Substitutions in a nanobody directed at a DUF6984 family protein

The target is a DUF6984 family protein from Acetobacteraceae: MRIINNYELYFCKILYSAIPMSMDVSGNQFVWVVNQEMGSIRADYCTIYSPVHAVSTCETKDIDETPVVITLLLTKKNKFGELDFWKVNDEPIKNFFYLMENVEGSKNR

The starting nanobody, numbered sequentially rather than by an antibody scheme, is: QLQLVESGGGLVQAGGSMRLSCAASGSIIDDIMGWHRQAPGKQRELVAAILFDYTGYDDSVKGRFTISRDNTKNTVYLQMNSLKVEDTAVYYCARKPLGDINGWYWGQGTQVTVSS

Modelled complex:
């Protein structure tokens, strides 16, 4: 378990901008990594079994030009739940900082 | 546990078309859904995957195969056109839920055989 980092907050800001809810995650948020290959994270108050639902997505690309889909998921009480990263070829993300370079706008889900 | 049931496989001539279907026993709206295949003597490989309206394809099938989903029926499809003998394999519907730390959850598989 660790504090949320700057690129994770960057994507949270983008993804929250597409929904009518206030962003309730800050630089003090504790998270744990749920997927080492993709780097997906959950809020510390969520277990692996806590239900979450998708509310917005954005698309970017890895350094090898493969699309990466980033999804914001909220808890049943609409608190920050998960930030999910998925490279569409299902291979590990090579460069997480590169993901910020070509973000295409967020979509409400 | 959510179950996946594939259908639509069988024998087809090279150059032909076939559509696979995968019915899920519950909601797949927040899931990565995919089709993998395993040819005799080879490792299982990802063929196509879909999350929401985002898709990804293996290079060997781009332009020939199309993955799609119908969330109202909890069903995923693989439309396979211009089939080649090397497409012969067992095709598995697979699910990777967002928010789940495990890998892919698999269906039983359906055989696709492409004859020359």
């Amino acid at each position: 378990m660790r504090i949320i980092n700057n690129y994770e907050l960057y994507f949270c800001k983008i993804l929250y901008s597409a929904i009518p809810m206030s962003m309730d995650v800050s630089g003090n948020q504790f998270v744990w990594v749920v997927n080492q290959e993709m780097g997906s994270i959950r809020a510390d108050y969520c277990t692996i079994y806590s239900p979450v639902h998708a509310v917005s997505t954005c698309e970017t690309k890895d350094i090898d030009e493969t699309p990466v889909v980033i999804t914001l998921l909220l808890t049943k009480k609409n608190k920050f739940g998960e930030l999910d990263f998925w490279k569409v070829n299902d291979e590990p993300i090579k460069n997480f900082f590169y993901l910020m370079e070509n973000v295409e706008g967020s979509k409400n889900r | 546990q959510l179950q996946l049931v594939e259908s639509g496989g069988g024998l087809v001539q090279a150059g032909g078309s076939m559509r696979l279907s995968c019915a899920a026993s519950g909601s797949i709206i927040d899931d990565i859904m995919g089709w993998h295949r395993q040819a005799p003597g080879k490792q299982r490989e990802l063929v196509a995957a879909i999350l929401f309206d985002y898709t990804g394809y293996d290079d060997s099938v781009k332009g020939r195969f199309t993955i799609s989903r119908d969330n109202t029926k909890n069903t995923v499809y693989l439309q396979m056109n211009s089939l080649k003998v090397e497409d012969t394999a067992v095709y598995y519907c697979a699910r990777k839920p967002l928010g789940d730390i495990n890998g892919w959850y698999w269906g039983q598989g359906t055989q696709v055989t492409v004859s020359s």

All structures and binding outcomes described here are computed predictions, and none has been measured.

The first mutant, F52S, is far inferior by the score to the starting design, which serves as the template until a mutant surpasses it. Phe52, in the binder's CDR2, rests against Ala54, Thr57, Thr71 and Arg109 of the target. With serine there, no reliable complex is predicted, probably because so small a side chain cannot cover the same surface.

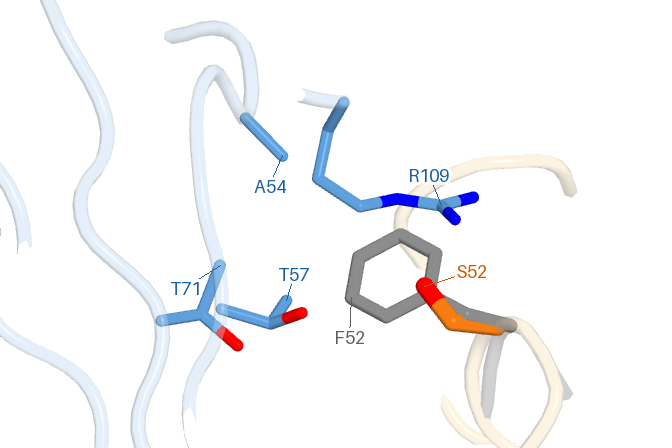
F52S overlaid on the template's pose, with the old side chain gray, the new one orange and target Ala54, Thr57, Thr71 and Arg109 blue. The close-ups each come from a single predicted structure, whose polar contacts are dashed; a bond that most other predictions lack is treated as absent in the text.

Y54P, also in CDR2, is markedly inferior. The template's Tyr54 hydrogen-bonds to target Thr57 and lies against Thr57, Glu59 and Val69. Proline offers neither the aromatic ring nor the hydroxyl, and it constrains the backbone, any of which could explain why the mutant has no dependable placement.

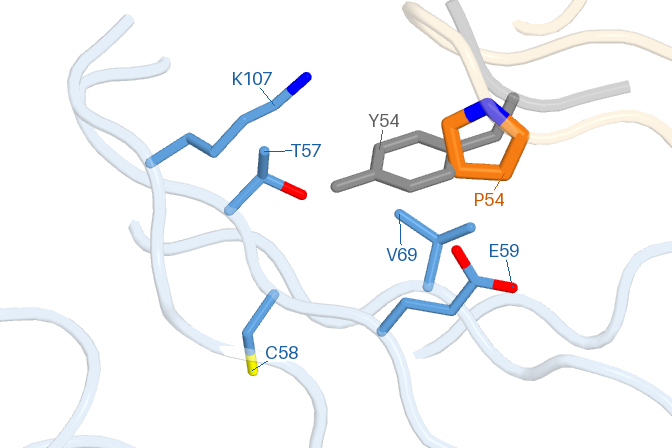
Y54P beside target Thr57, Glu59 and Val69.

The CDR2 substitution A49M likewise gives a much inferior design. Ala49 of the binder sits against target Trp86, whereas the methionine mutant cannot be positioned with confidence. A space that suits a methyl group may be too tight for a longer chain.

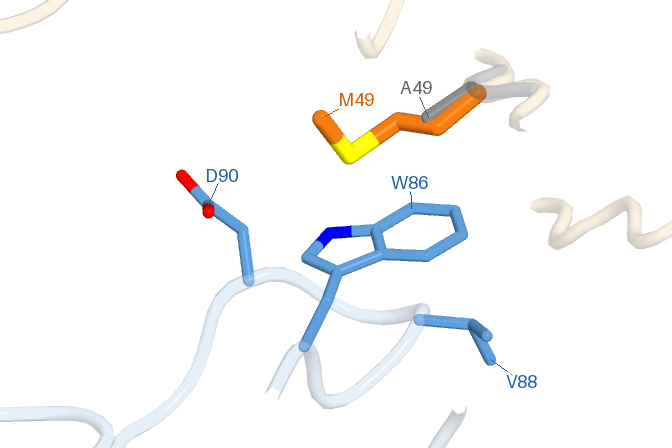
A49M with target Trp86, Val88 and Asp90.

Combining F52W and G56A in CDR2 yields a mutant inferior by the score. Trp52 keeps the partners of phenylalanine, and Ala56 settles against target Val88, which glycine only grazed. Elsewhere, binder Asp30 loses its hydrogen bond to the backbone of target Ala54, while binder Leu51 and Leu98 part from target Val69 and Thr71, respectively. Added bulk may shift the binder, but neither substitution can be blamed alone.

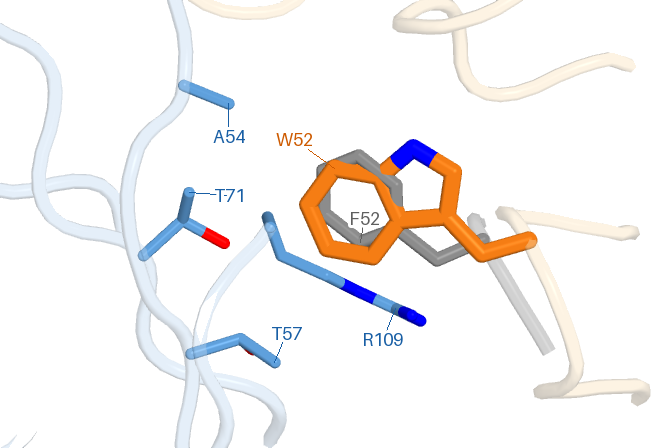
F52W among target Ala54, Thr57, Thr71 and Arg109.

With L51S, the design is inferior by a wide margin. Leu51 in CDR2 spans Val69 and Trp86 of the target, and serine leaves the bound arrangement unresolved. These largely nonpolar neighbours presumably need a hydrocarbon partner of sufficient size.

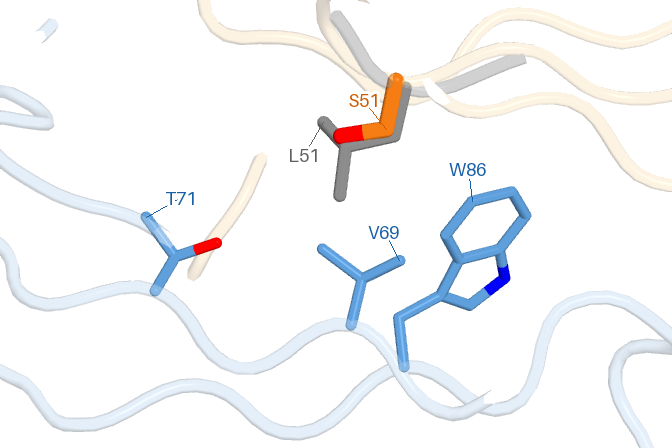
L51S near target Val69, Thr71 and Trp86.

The mutant pairing Y54N in CDR2 with K96D in CDR3 is far inferior. It gives up the tyrosine contacts around target Thr57 and the salt bridge from binder Lys96 to target Asp90, and no credible complex emerges. Asparagine is much shorter than tyrosine, and aspartate would be expected to repel Asp90, although the two effects cannot be separated.

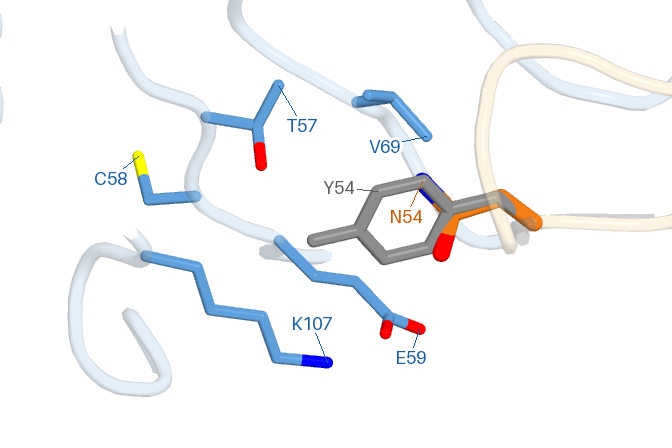
Y54N overlaid on the template's pose, with target Thr57, Glu59 and Val69.

I32A in CDR1, together with W104H in CDR3, is greatly inferior by the score. In the template, Ile32 touches target Trp86, while Trp104 both leans on target Asp90 and hydrogen-bonds to it. The mutant's position is uncertain. Both replacements are smaller, so lost surface at either site could be responsible.

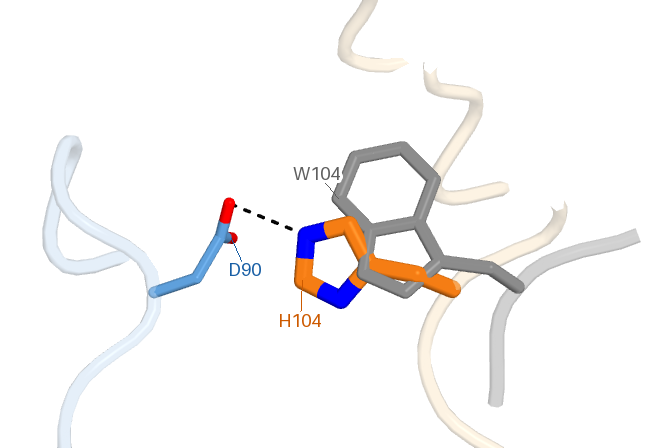
W104H next to target Asp90.

F52Q proves far inferior to the template. Glutamine reaches further than serine, yet again no trustworthy complex is predicted. The patch around target Thr57 and Arg109 seems to call for a broad aromatic face, for which a flexible polar chain is a poor replacement.

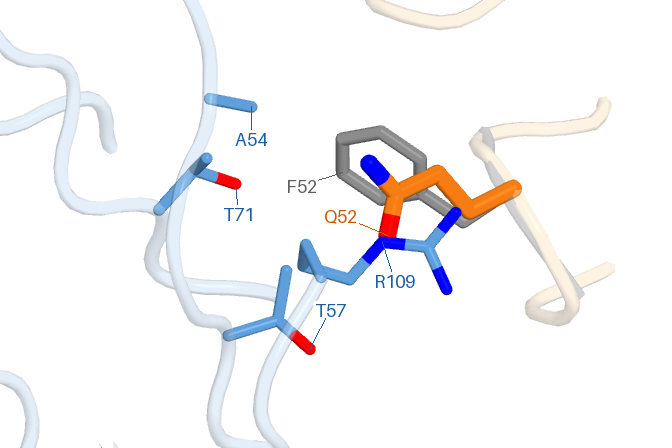
F52Q superposed on the template's pose, with target Ala54, Thr57, Thr71 and Arg109.

Two CDR3 substitutions, K96H and G99D, together make a much inferior mutant with no well-defined binding mode. Histidine is mostly uncharged at neutral pH and is unlikely to maintain the salt bridge to target Asp90. The backbone of binder Gly99 hydrogen-bonds to target Arg42 and Glu82, so aspartate would bring bulk and negative charge close to a glutamate. Either change might suffice.

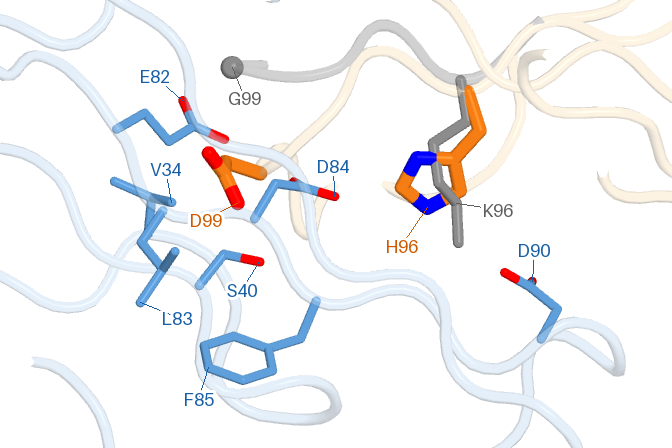
G99D and K96H overlaid on the template's pose, with target Glu82, Asp84 and Asp90.

By the score, L51V is far inferior. Val51 still meets target Trp86 but no longer reaches Val69, and binder Tyr54 loses its packing against target Thr57. Taken with the serine mutant, this suggests that the position needs the length and shape of leucine as well as its hydrophobicity.

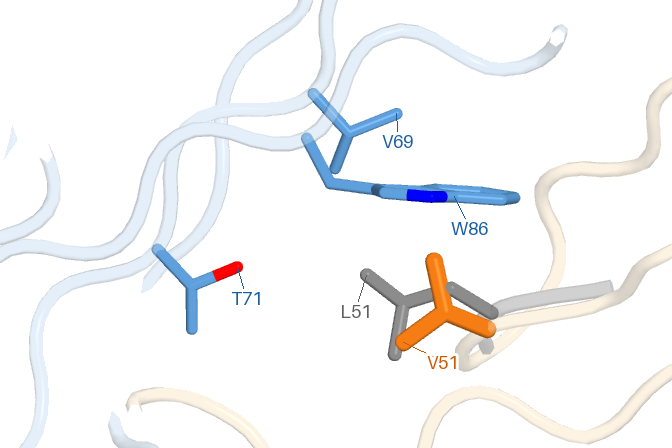
L51V with target Val69, Thr71 and Trp86.

When F52Q is joined by L98Y in CDR3, the result is greatly inferior. The template's Leu98 nestles against target Thr71, Leu73 and Asp84, whereas the mutant cannot be reliably placed. Because F52Q has this effect by itself, little can be inferred about tyrosine except that it fails to compensate.

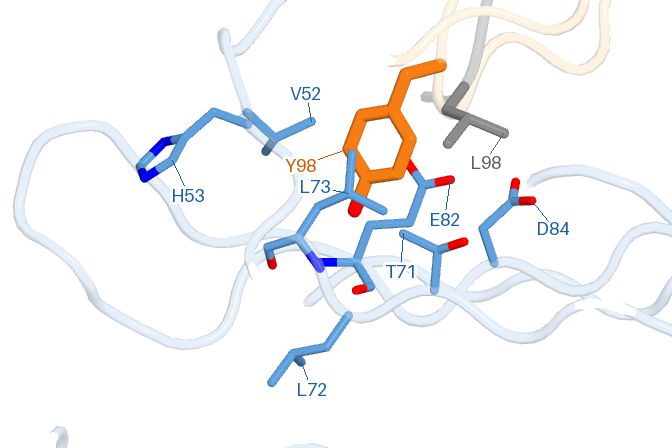
L98Y superposed on the template's pose, near target Thr71, Leu73 and Asp84.

The single substitution G99Q is inferior by the score. The backbone hydrogen bonds to target Arg42 and Glu82 disappear, and Gln99 merely brushes these residues and Ile48. Binder Asp30 and Leu51 also lose their respective contacts with target Ala54 and Val69. Glycine, lacking a side chain, probably lets this part of CDR3 approach closely.

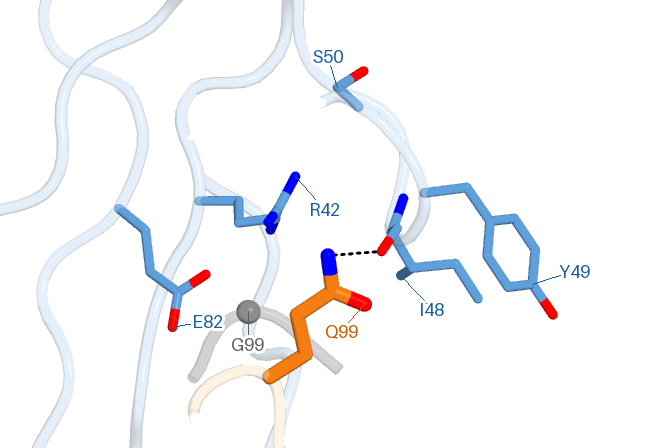
G99Q beside target Arg42, Ile48 and Glu82.

I101Q, further along CDR3, is superior by the score and becomes the template. Ile101 contacts target Val34 and Ile48, while Gln101 retains only Val34 in this model. A polar amide may suit a partly exposed site, but the contacts do not explain the gain.

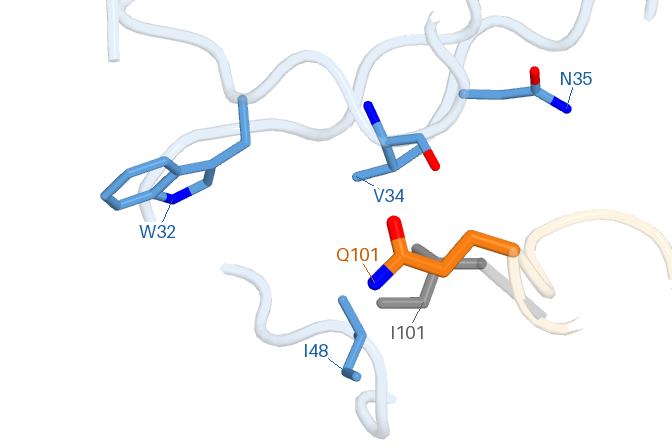
I101Q with target Trp32, Val34, Asn35 and Ile48.

On this background, L98M is about level with the template and is not retained. Binder Leu98 now touches only target Thr71, whereas methionine also reaches Leu73 and Asp84. The site appears to accept either hydrophobic chain, and the added contacts bring no evident advantage.

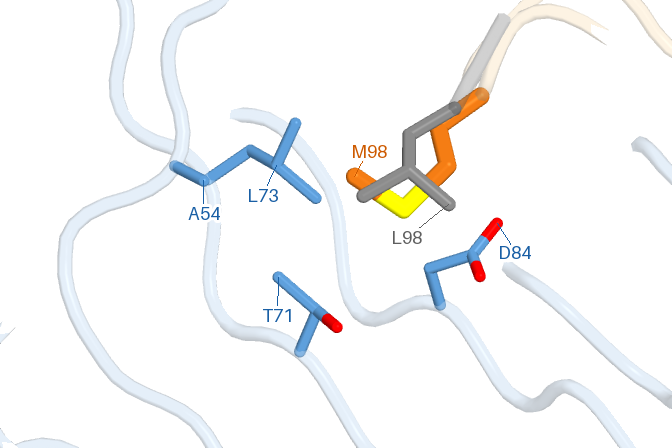
L98M among target Ala54, Thr71, Leu73 and Asp84.

Y54W is inferior by a large margin. Tyrosine's hydrogen bond to target Thr57 and its packing across Thr57, Glu59 and Val69 give way to an unresolved complex. Tryptophan is bulkier and lacks the hydroxyl, so aromatic character alone seems insufficient here.

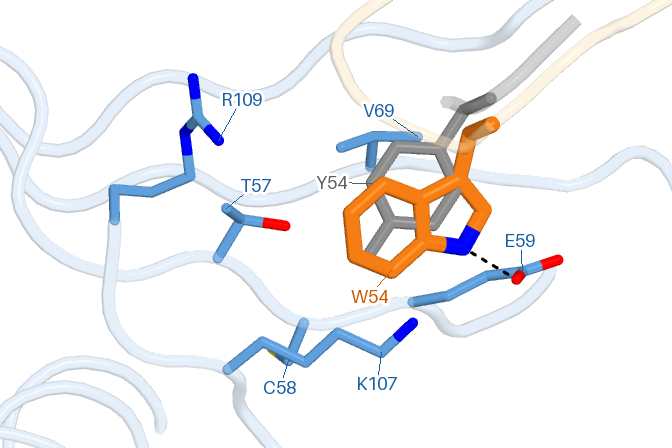
Y54W near target Thr57, Glu59, Val69 and Lys107.

The CDR3 mutant carrying K96R and D100S is superior, and both substitutions pass into the template. Arg96 preserves the salt bridge to target Asp90, while binder position 100 has no persistent partner before or after. Arginine may engage the carboxylate more favorably, or removing a negative charge may help near an acidic surface; the credit cannot be assigned.

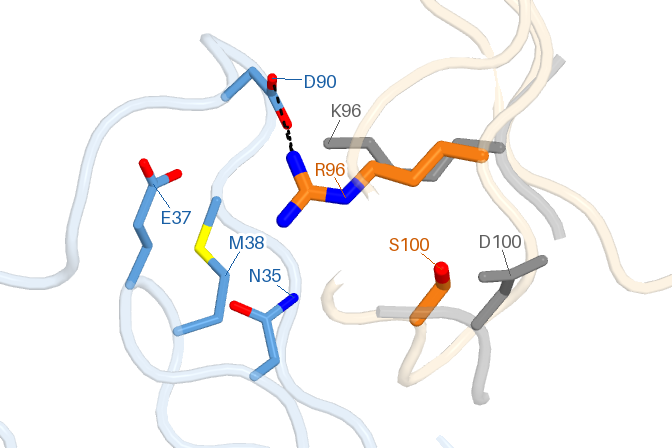
K96R and D100S with target Asn35, Glu37, Met38 and Asp90.

R96L is far inferior to this new template. Leucine cannot form the salt bridge with target Asp90, and the prediction no longer settles on a complex. This single substitution supports what the aspartate and histidine double mutants only suggested, that binder position 96 needs a positive charge.

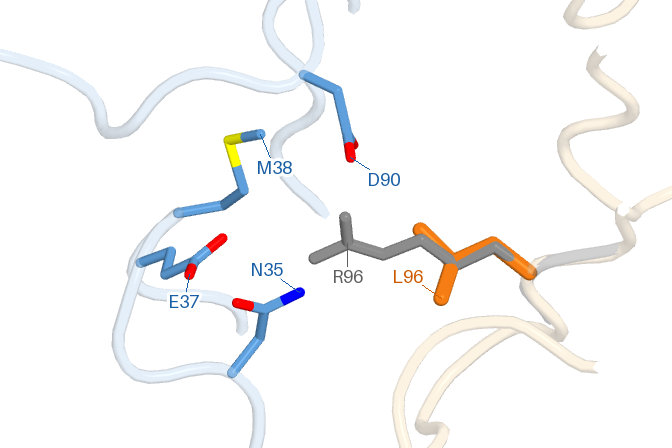
R96L overlaid on the template's pose, with target Asn35, Glu37, Met38 and Asp90.

In CDR1, I32R is superior by the score and is carried forward. Arg32 keeps the contact that isoleucine made with target Trp86 and adds a salt bridge to target Asp84, the likely source of the gain. Binder Asp30, Leu51 and Leu98 lose their respective contacts with target Ala54, Val69 and Thr71. These therefore appear dispensable here, and their loss may not be what held back earlier mutants.

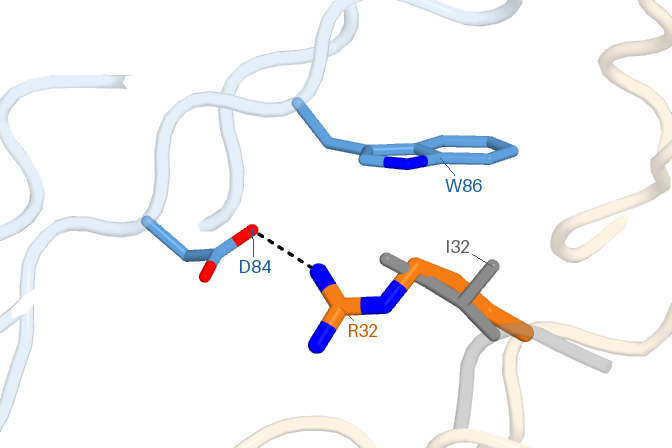
I32R beside target Asp84 and Trp86.

D53S in CDR2 gives an inferior design. The template's Asp53 forms salt bridges with target Lys107 and Arg109, whereas serine makes no lasting contact. Binder Leu51 and Leu98 regain target Val69 and Thr71, but this packing apparently does not repay the lost charge pairing.

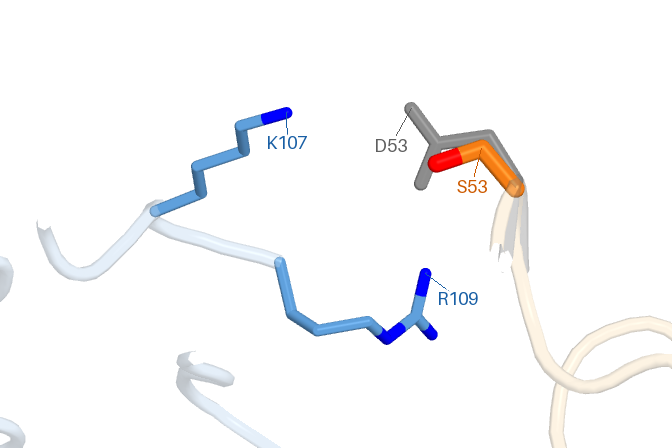
D53S with target Lys107 and Arg109.

The best design overall carries I32R, K96R, D100S and I101Q. It is far superior to the start by the score, and its interface is predicted with confidence. Its sequence is: QLQLVESGGGLVQAGGSMRLSCAASGSIIDDRMGWHRQAPGKQRELVAAILFDYTGYDDSVKGRFTISRDNTKNTVYLQMNSLKVEDTAVYYCARRPLGSQNGWYWGQGTQVTVSS

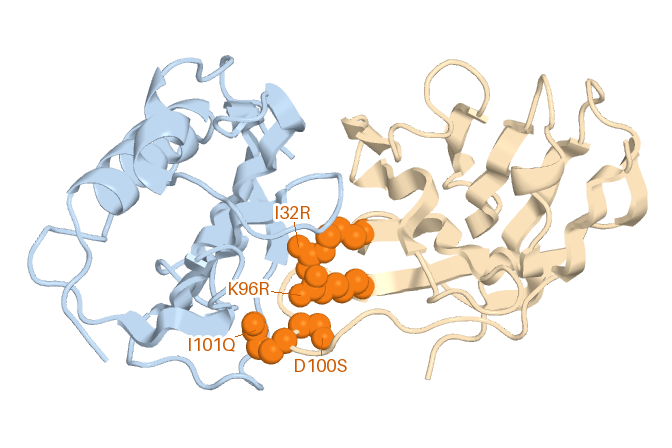
The whole final complex, with the target pale blue, the binder pale orange and the side chains from I32R, K96R, D100S and I101Q as orange spheres.

The predictions favor a binder that matches the target's charges site by site. Binder position 96 should be positive, facing target Asp90, which the binder's Trp104 also hydrogen-bonds. Arginine at position 32 pairs with target Asp84 while lying against Trp86, and aspartate at position 53 meets target Lys107 and Arg109. Glutamine is preferred to isoleucine at position 101, serine at 100 is supported only in company with Arg96, and leucine and methionine serve about equally at 98.

The predictions also favor a close steric fit: on the binder, a small Ala49 and a full-length Leu51 against target Trp86, an aromatic Phe52 against target Thr57 and Arg109, Tyr54 across target Thr57, Glu59 and Val69, and Gly99 where the backbone approaches target Arg42. They disfavor polar replacements at binder positions 51 and 52, shortening Leu51, exchanging Tyr54 even for tryptophan, adding bulk at 49 or 99, and removing the charge at 53 or 96.